# Shaping a nanobody interface against a DUF6894 protein

The target is a DUF6894 domain-containing protein from the Rhizobium/Agrobacterium group, and the binder is a 125-residue nanobody.

Target sequence: MARYFFDLINGDGPVRDNEGQEISTREEISREVSRILSDIAREEFPERGKGAISIEVRNEHGQPVFTGRLSFQTQWHDEPEL

Starting nanobody: QVQLQESGGGLVQPGSSLRLSCAASGFYIKYFNLHWVRQAPGKGPEWVSIINPDGGETNYATSVKGRFSISRDNPSKTLYLQMNSLRPEDSAVYYCARGLRHPRPVDLDYLPKYRGQGTQVTVSS

Residues are numbered sequentially along each chain, not by an antibody scheme. The target site combines hydrophobic residues from a strand (F6, L8), a loop (V15) and a helix (I36, I40) with many acidic ones, including D12, D17, E32, D39, E43, E44 and E47.

Initially, the nanobody's CDR1 loop lays Y28 along the helix and Y31 against the hydrophobic patch, while its K30 pairs with target D17. CDR2 touches target V15, and CDR3 reaches target D12, E43 and E44.

All structures and binding outcomes here are predictions from computer models, not measurements. Each step changes the reference, meaning the best nanobody so far.

## CDR1 and the target helix

Step 1 makes Y28Q and R98H. Against the reference, the variant roughly ties on predicted affinity and is set aside. Y28 rests on target E32, R35, I36 and D39, whereas glutamine only grazes the surface. Histidine replaces the salt bridge to target E43 with a hydrogen bond. New contacts may compensate: binder K30 pairs with target E19, and binder F32 meets target E43.

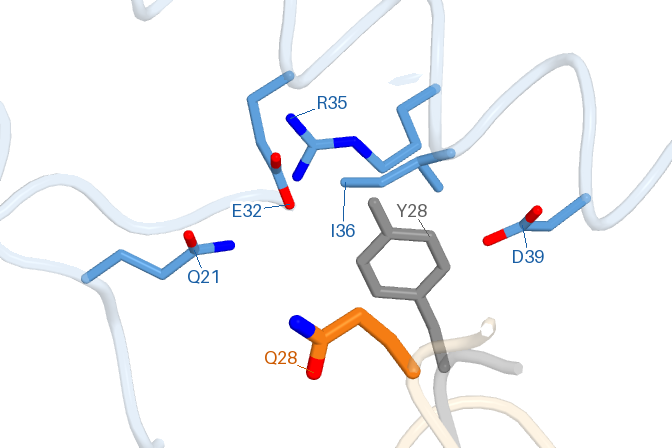
Y28Q near target E32, R35, I36 and D39, with the old side chain gray, the new one orange and target residues blue. In every panel, a dashed line is a polar contact in that particular model; a bond that most other predictions lack is treated as absent in the text.

Step 2 sets Y31P and L100V against the reference: the variant is predicted to bind far more weakly. Y31 had covered the hydrophobic patch and hydrogen-bonded to the backbone of target F6, while L100 lay against target E44. The variant cannot be placed reliably, perhaps because proline removes the aromatic ring and constrains the loop.

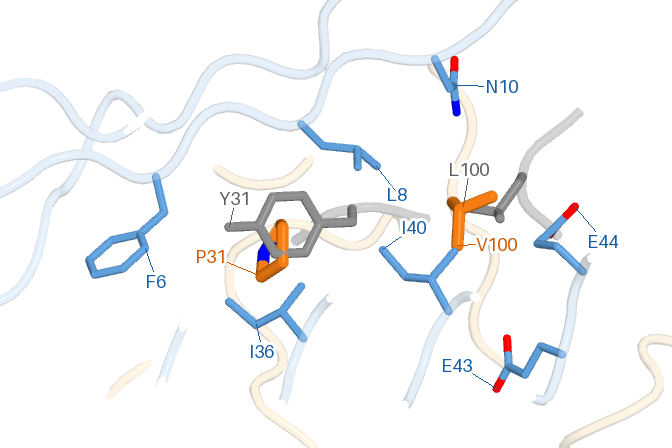
Y31P and L100V with target F6, L8, I36, I40 and E44.

In step 3, once F32Y, D54Q and R98N are made, the nanobody is expected to bind more tightly. Q54 hydrogen-bonds to the backbone of target R16, where aspartate had no lasting contact, and binder Y114 gains a hydrogen bond to target E43. These gains may outweigh the lost salt bridge to E43 and reduced packing on target E32, I40 and E44. All three changes enter the reference.

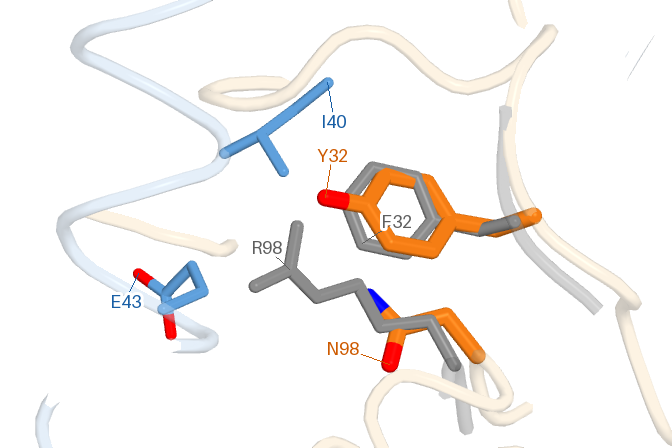
F32Y and R98N beside target I40 and E43.

## The hydrophobic patch and its neighboring loop

Step 4, Y31E with Y32F, greatly weakens predicted binding and leaves no dependable pose. Y32 only brushed target I40, so the likelier cause is the exchange of Y31's ring for a charge among hydrophobic side chains.

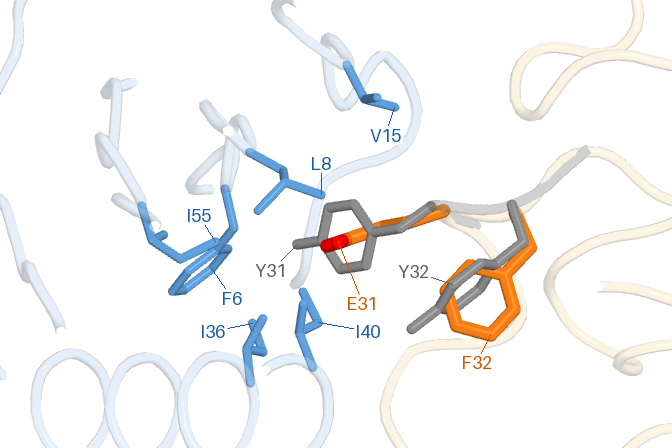
Y31E and Y32F, overlaid on the reference pose, near target F6, L8, V15, I36 and I40.

Step 5 makes Y31L and H102K. Against the reference, this variant loses heavily on predicted affinity, and its placement is uncertain. Leucine is hydrophobic but cannot reproduce tyrosine's hydrogen bond to target F6. Replacing H102, which bonded to target D12, may add to the cost.

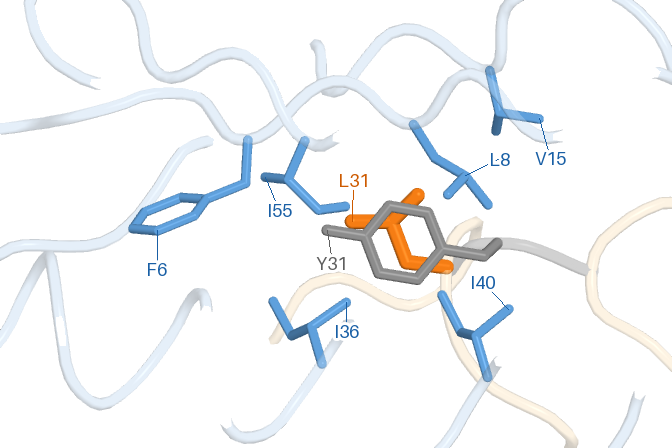
Y31L among target F6, L8, V15, I36 and I40.

Step 6 compares Y32D and Q54M with the reference: modelled binding is much weaker, with no clear pose. Methionine lacks the amide that bonded to the backbone of target R16, and aspartate puts a negative charge near target I40 on an acidic helix. Either could be responsible.

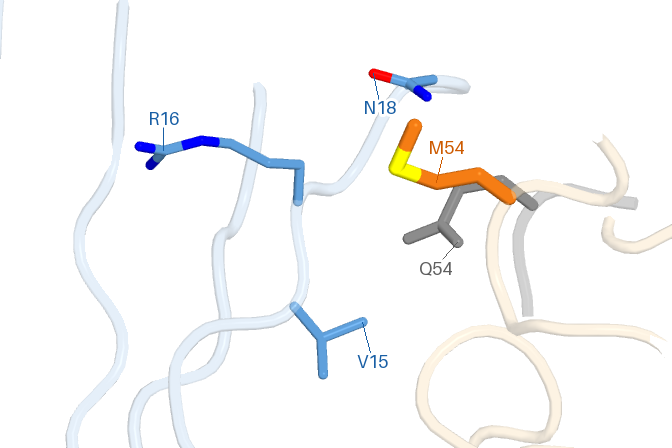
Q54M beside target V15, R16 and N18.

In step 7, with Y32F, Q54N and P103K in place, the nanobody is predicted to bind about as before, so the reference stands. F32 lies against target I40 and E43, but the shorter N54 only skims target R16 and N18, and binder Y114 loses its hydrogen bond. Gains and losses plausibly cancel. Binder position 103 has no lasting contact in either form.

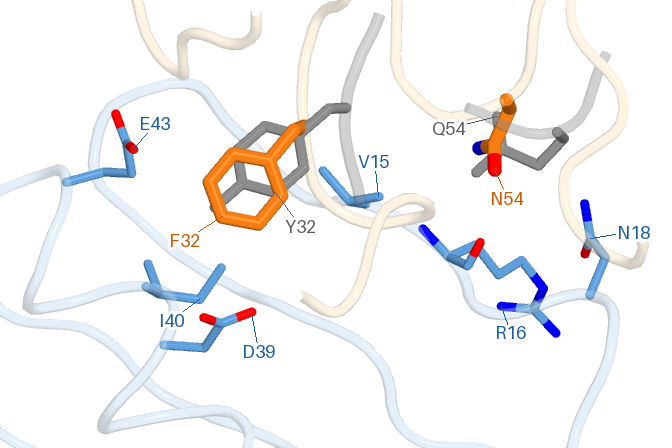
Y32F and Q54N with target R16, N18, I40 and E43.

## The helix face and the periphery

Step 8, combining Y28D, Y31N and Y114G, sharply weakens computed binding. Small residues replace three rings that touched the helix, the hydrophobic patch and target E43. No reliable pose remains, and the individual costs cannot be separated.

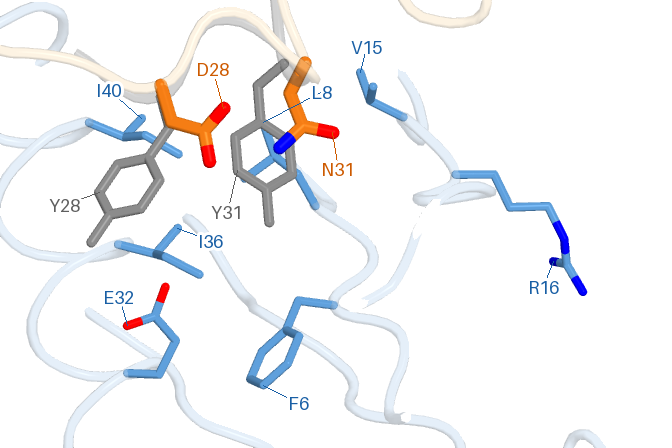
Y31N and Y28D, overlaid on the reference pose, near target F6, L8, E32, I36 and I40.

Step 9 makes Y28F and Y32F. Against the reference, the variant loses on predicted affinity. Yet both rings touch more of the helix, and the backbone of F28 gains a hydrogen bond to target D39. Binder Y114 loses its bond to target E43, but that also happens in the tie at step 7, so the contacts do not readily explain this result.

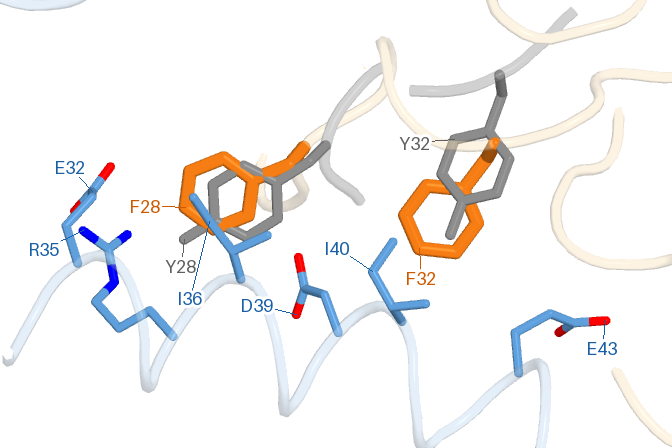
Y28F and Y32F along target E32, R35, I36, D39, I40 and E43.

Step 10 sets Y28E and H102Y against the reference: the variant is expected to bind far more weakly and has no settled pose. Glutamate removes the ring from target R35, I36 and D39 and may be repelled by the helix's acids. The histidine that bonded to target D12 is also gone.

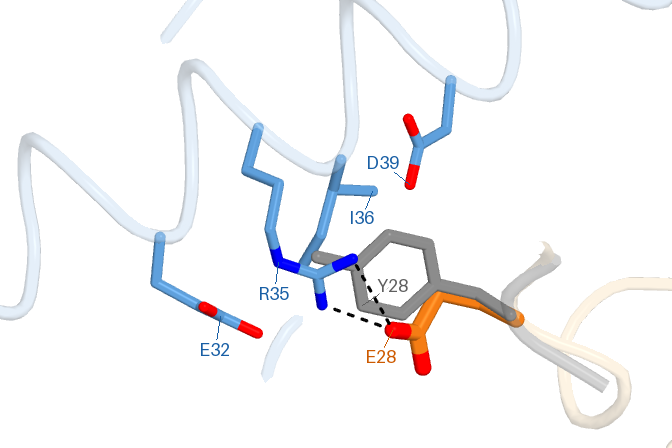
Y28E near target E32, R35, I36 and D39.

In step 11, once N52S and Y110E are made, predicted binding stays about the same. Neither position holds a steady contact before or after, which probably explains the tolerance. Neither change is kept.

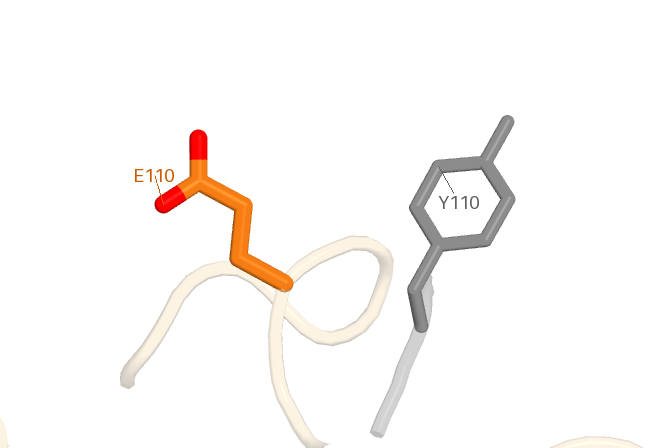
Y110E, with the reference overlaid on the new pose and no target residue close enough to draw.

## Where CDR1 and CDR2 meet the target

Step 12, Y28V with P53L, greatly weakens modelled binding, and the nanobody cannot be placed with confidence. Valine probably cannot span target R35, I36 and D39 as tyrosine does, while leucine may disturb the fit that P53 had against target V15.

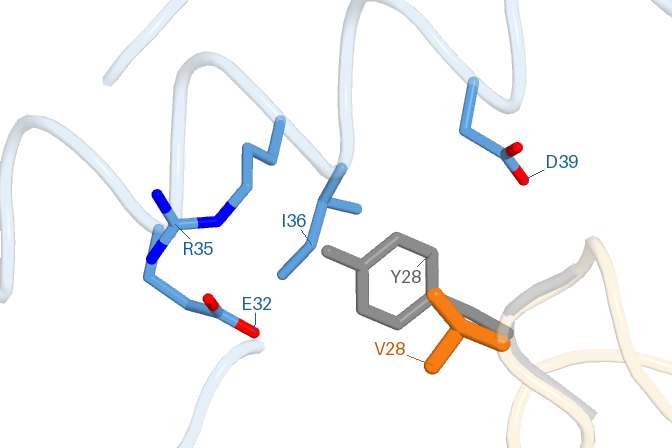
Y28V, overlaid on the reference pose, beside target E32, R35, I36 and D39.

Step 13 makes F27L and Y31F. Against the reference, the variant loses by a wide margin on predicted affinity and lacks a dependable pose. F27 only grazed target D39, while Y31F keeps the ring and removes its hydroxyl. This suggests that the hydrogen bond to target F6 matters, although F27 may also support the shape of CDR1.

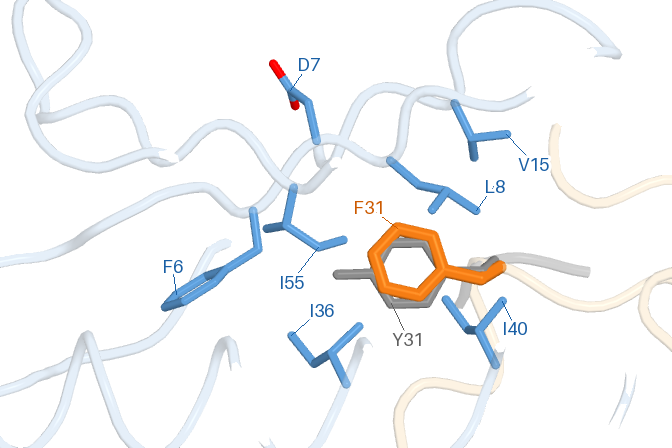
Y31F among target F6, L8, V15, I36 and I40.

Step 14 compares F27L and P53R with the reference: predicted binding is weaker. The nanobody sits differently, with L27 brushing target R35. R53 exchanges proline's contact on target V15 for packing on target L8 and a salt bridge to target E44. The new ion pair apparently does not repay the rearrangement.

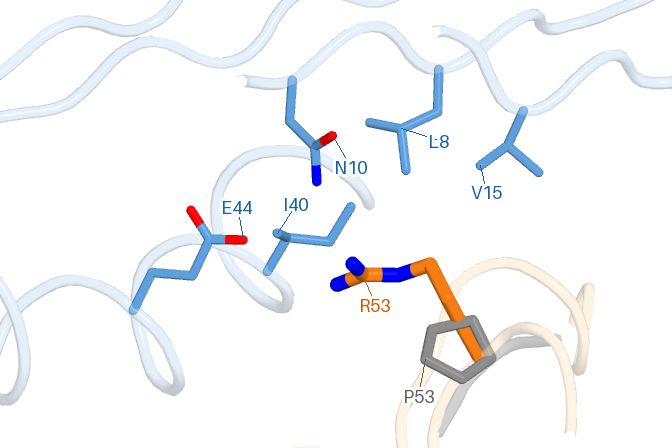
P53R near target L8, V15 and E44, with the reference overlaid on the new pose.

## CDR3 and the acidic edge

In step 15, with N98R and R101T in place, the nanobody is expected to bind more tightly. Neither old residue held a steady contact. R98 now restores the salt bridge to target E43, and T101 nestles against target L8, I40 and E44, hydrogen-bonding to target N10 and E44 through both side chain and backbone. Threonine, with a methyl and a hydroxyl, seems suited to this boundary between hydrophobic and polar surface. Both changes join the reference.

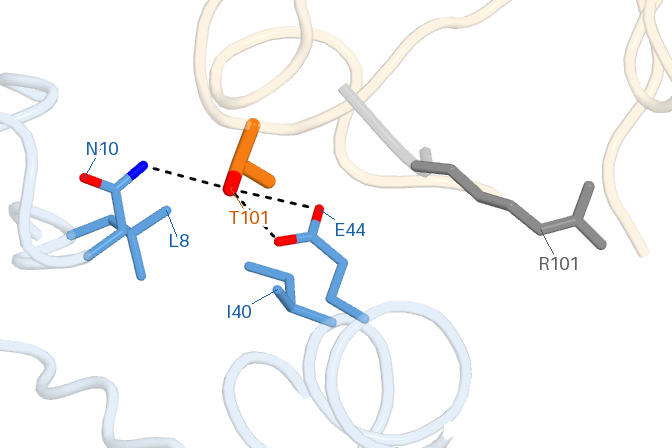
R101T among target L8, N10, I40 and E44, with the earlier binder overlaid on the new pose.

Step 16, L100K with H102S, strengthens predicted binding. Lysine trades leucine's packing on target E44 for a salt bridge to target E47. Serine keeps the contact with target D12 and adds a hydrogen bond that histidine no longer makes after step 15. Both plausibly complement the acidic surface, and both are carried forward.

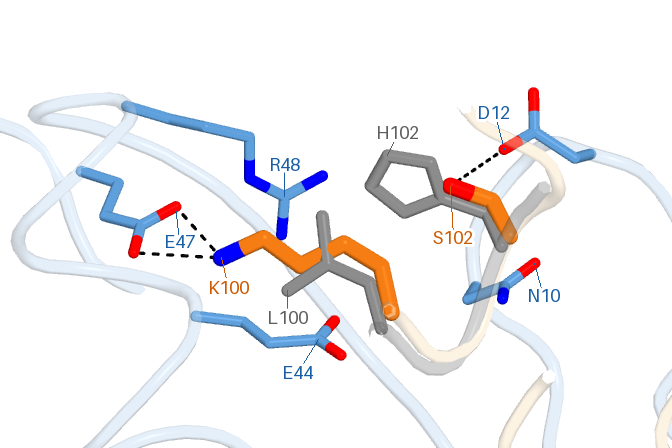
H102S and L100K with target D12, E44 and E47.

## CDR1 across the strand and helix

Step 17 makes F27R and Y31V. Against the reference, the variant loses heavily on predicted affinity. R27 gives up a glancing contact with target D39 for a salt bridge to target E32, but approaches the like charge of target R35. V31 merely brushes target V15, and binder K30 stops packing against target D17. Losing tyrosine's packing and hydrogen bond is probably the main cost.

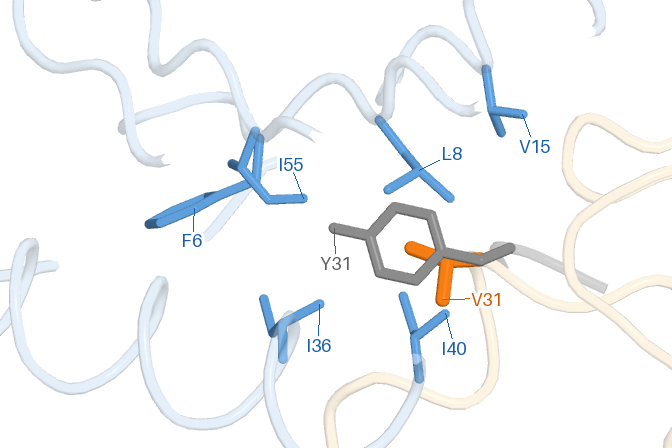
Y31V among target F6, L8, V15, I36 and I40.

## The whole interface

The best design is the reference from step 16, carrying F32Y, D54Q, L100K, R101T and H102S, with position 98 back to arginine. It is predicted to bind far better than the start, and its modelled interface is moderately confident.

Final nanobody: QVQLQESGGGLVQPGSSLRLSCAASGFYIKYYNLHWVRQAPGKGPEWVSIINPQGGETNYATSVKGRFSISRDNPSKTLYLQMNSLRPEDSAVYYCARGKTSPRPVDLDYLPKYRGQGTQVTVSS

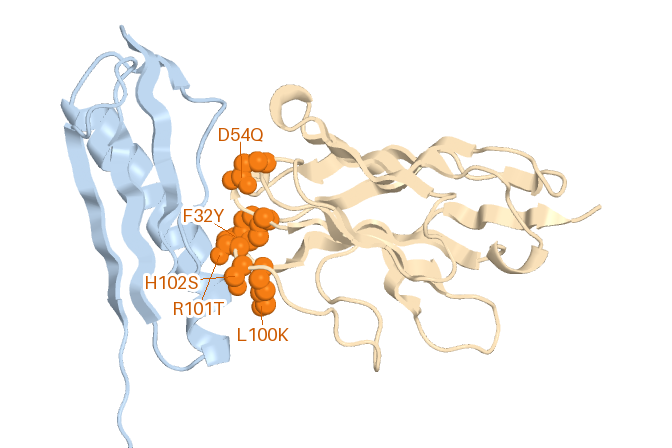
The final complex, with the target pale blue, the binder pale orange and side chains that differ from the start as orange spheres.

The predictions favor tyrosine at binder position 31, covering target L8, V15, I36 and I40 while bonding to the backbone of target F6. Every variant lacking it fares far worse, although each carries another change too. Around it, they favor binder Y28 along the helix, P53 against target V15, and Q54 reaching the backbone of target R16.

At the acidic edges, the favored design pairs positive side chains with target carboxylates: K30 with D17, R98 with E43, and K100 with E47. Small hydroxyl-bearing residues suit binder positions 101 and 102, near target N10, E44 and D12. These preferences come from combined changes, and K30 is never varied. The predictions argue against acids at binder positions 28, 31 and 32, against bulky replacements for P53, and against giving up a well-fitted contact simply to gain a salt bridge.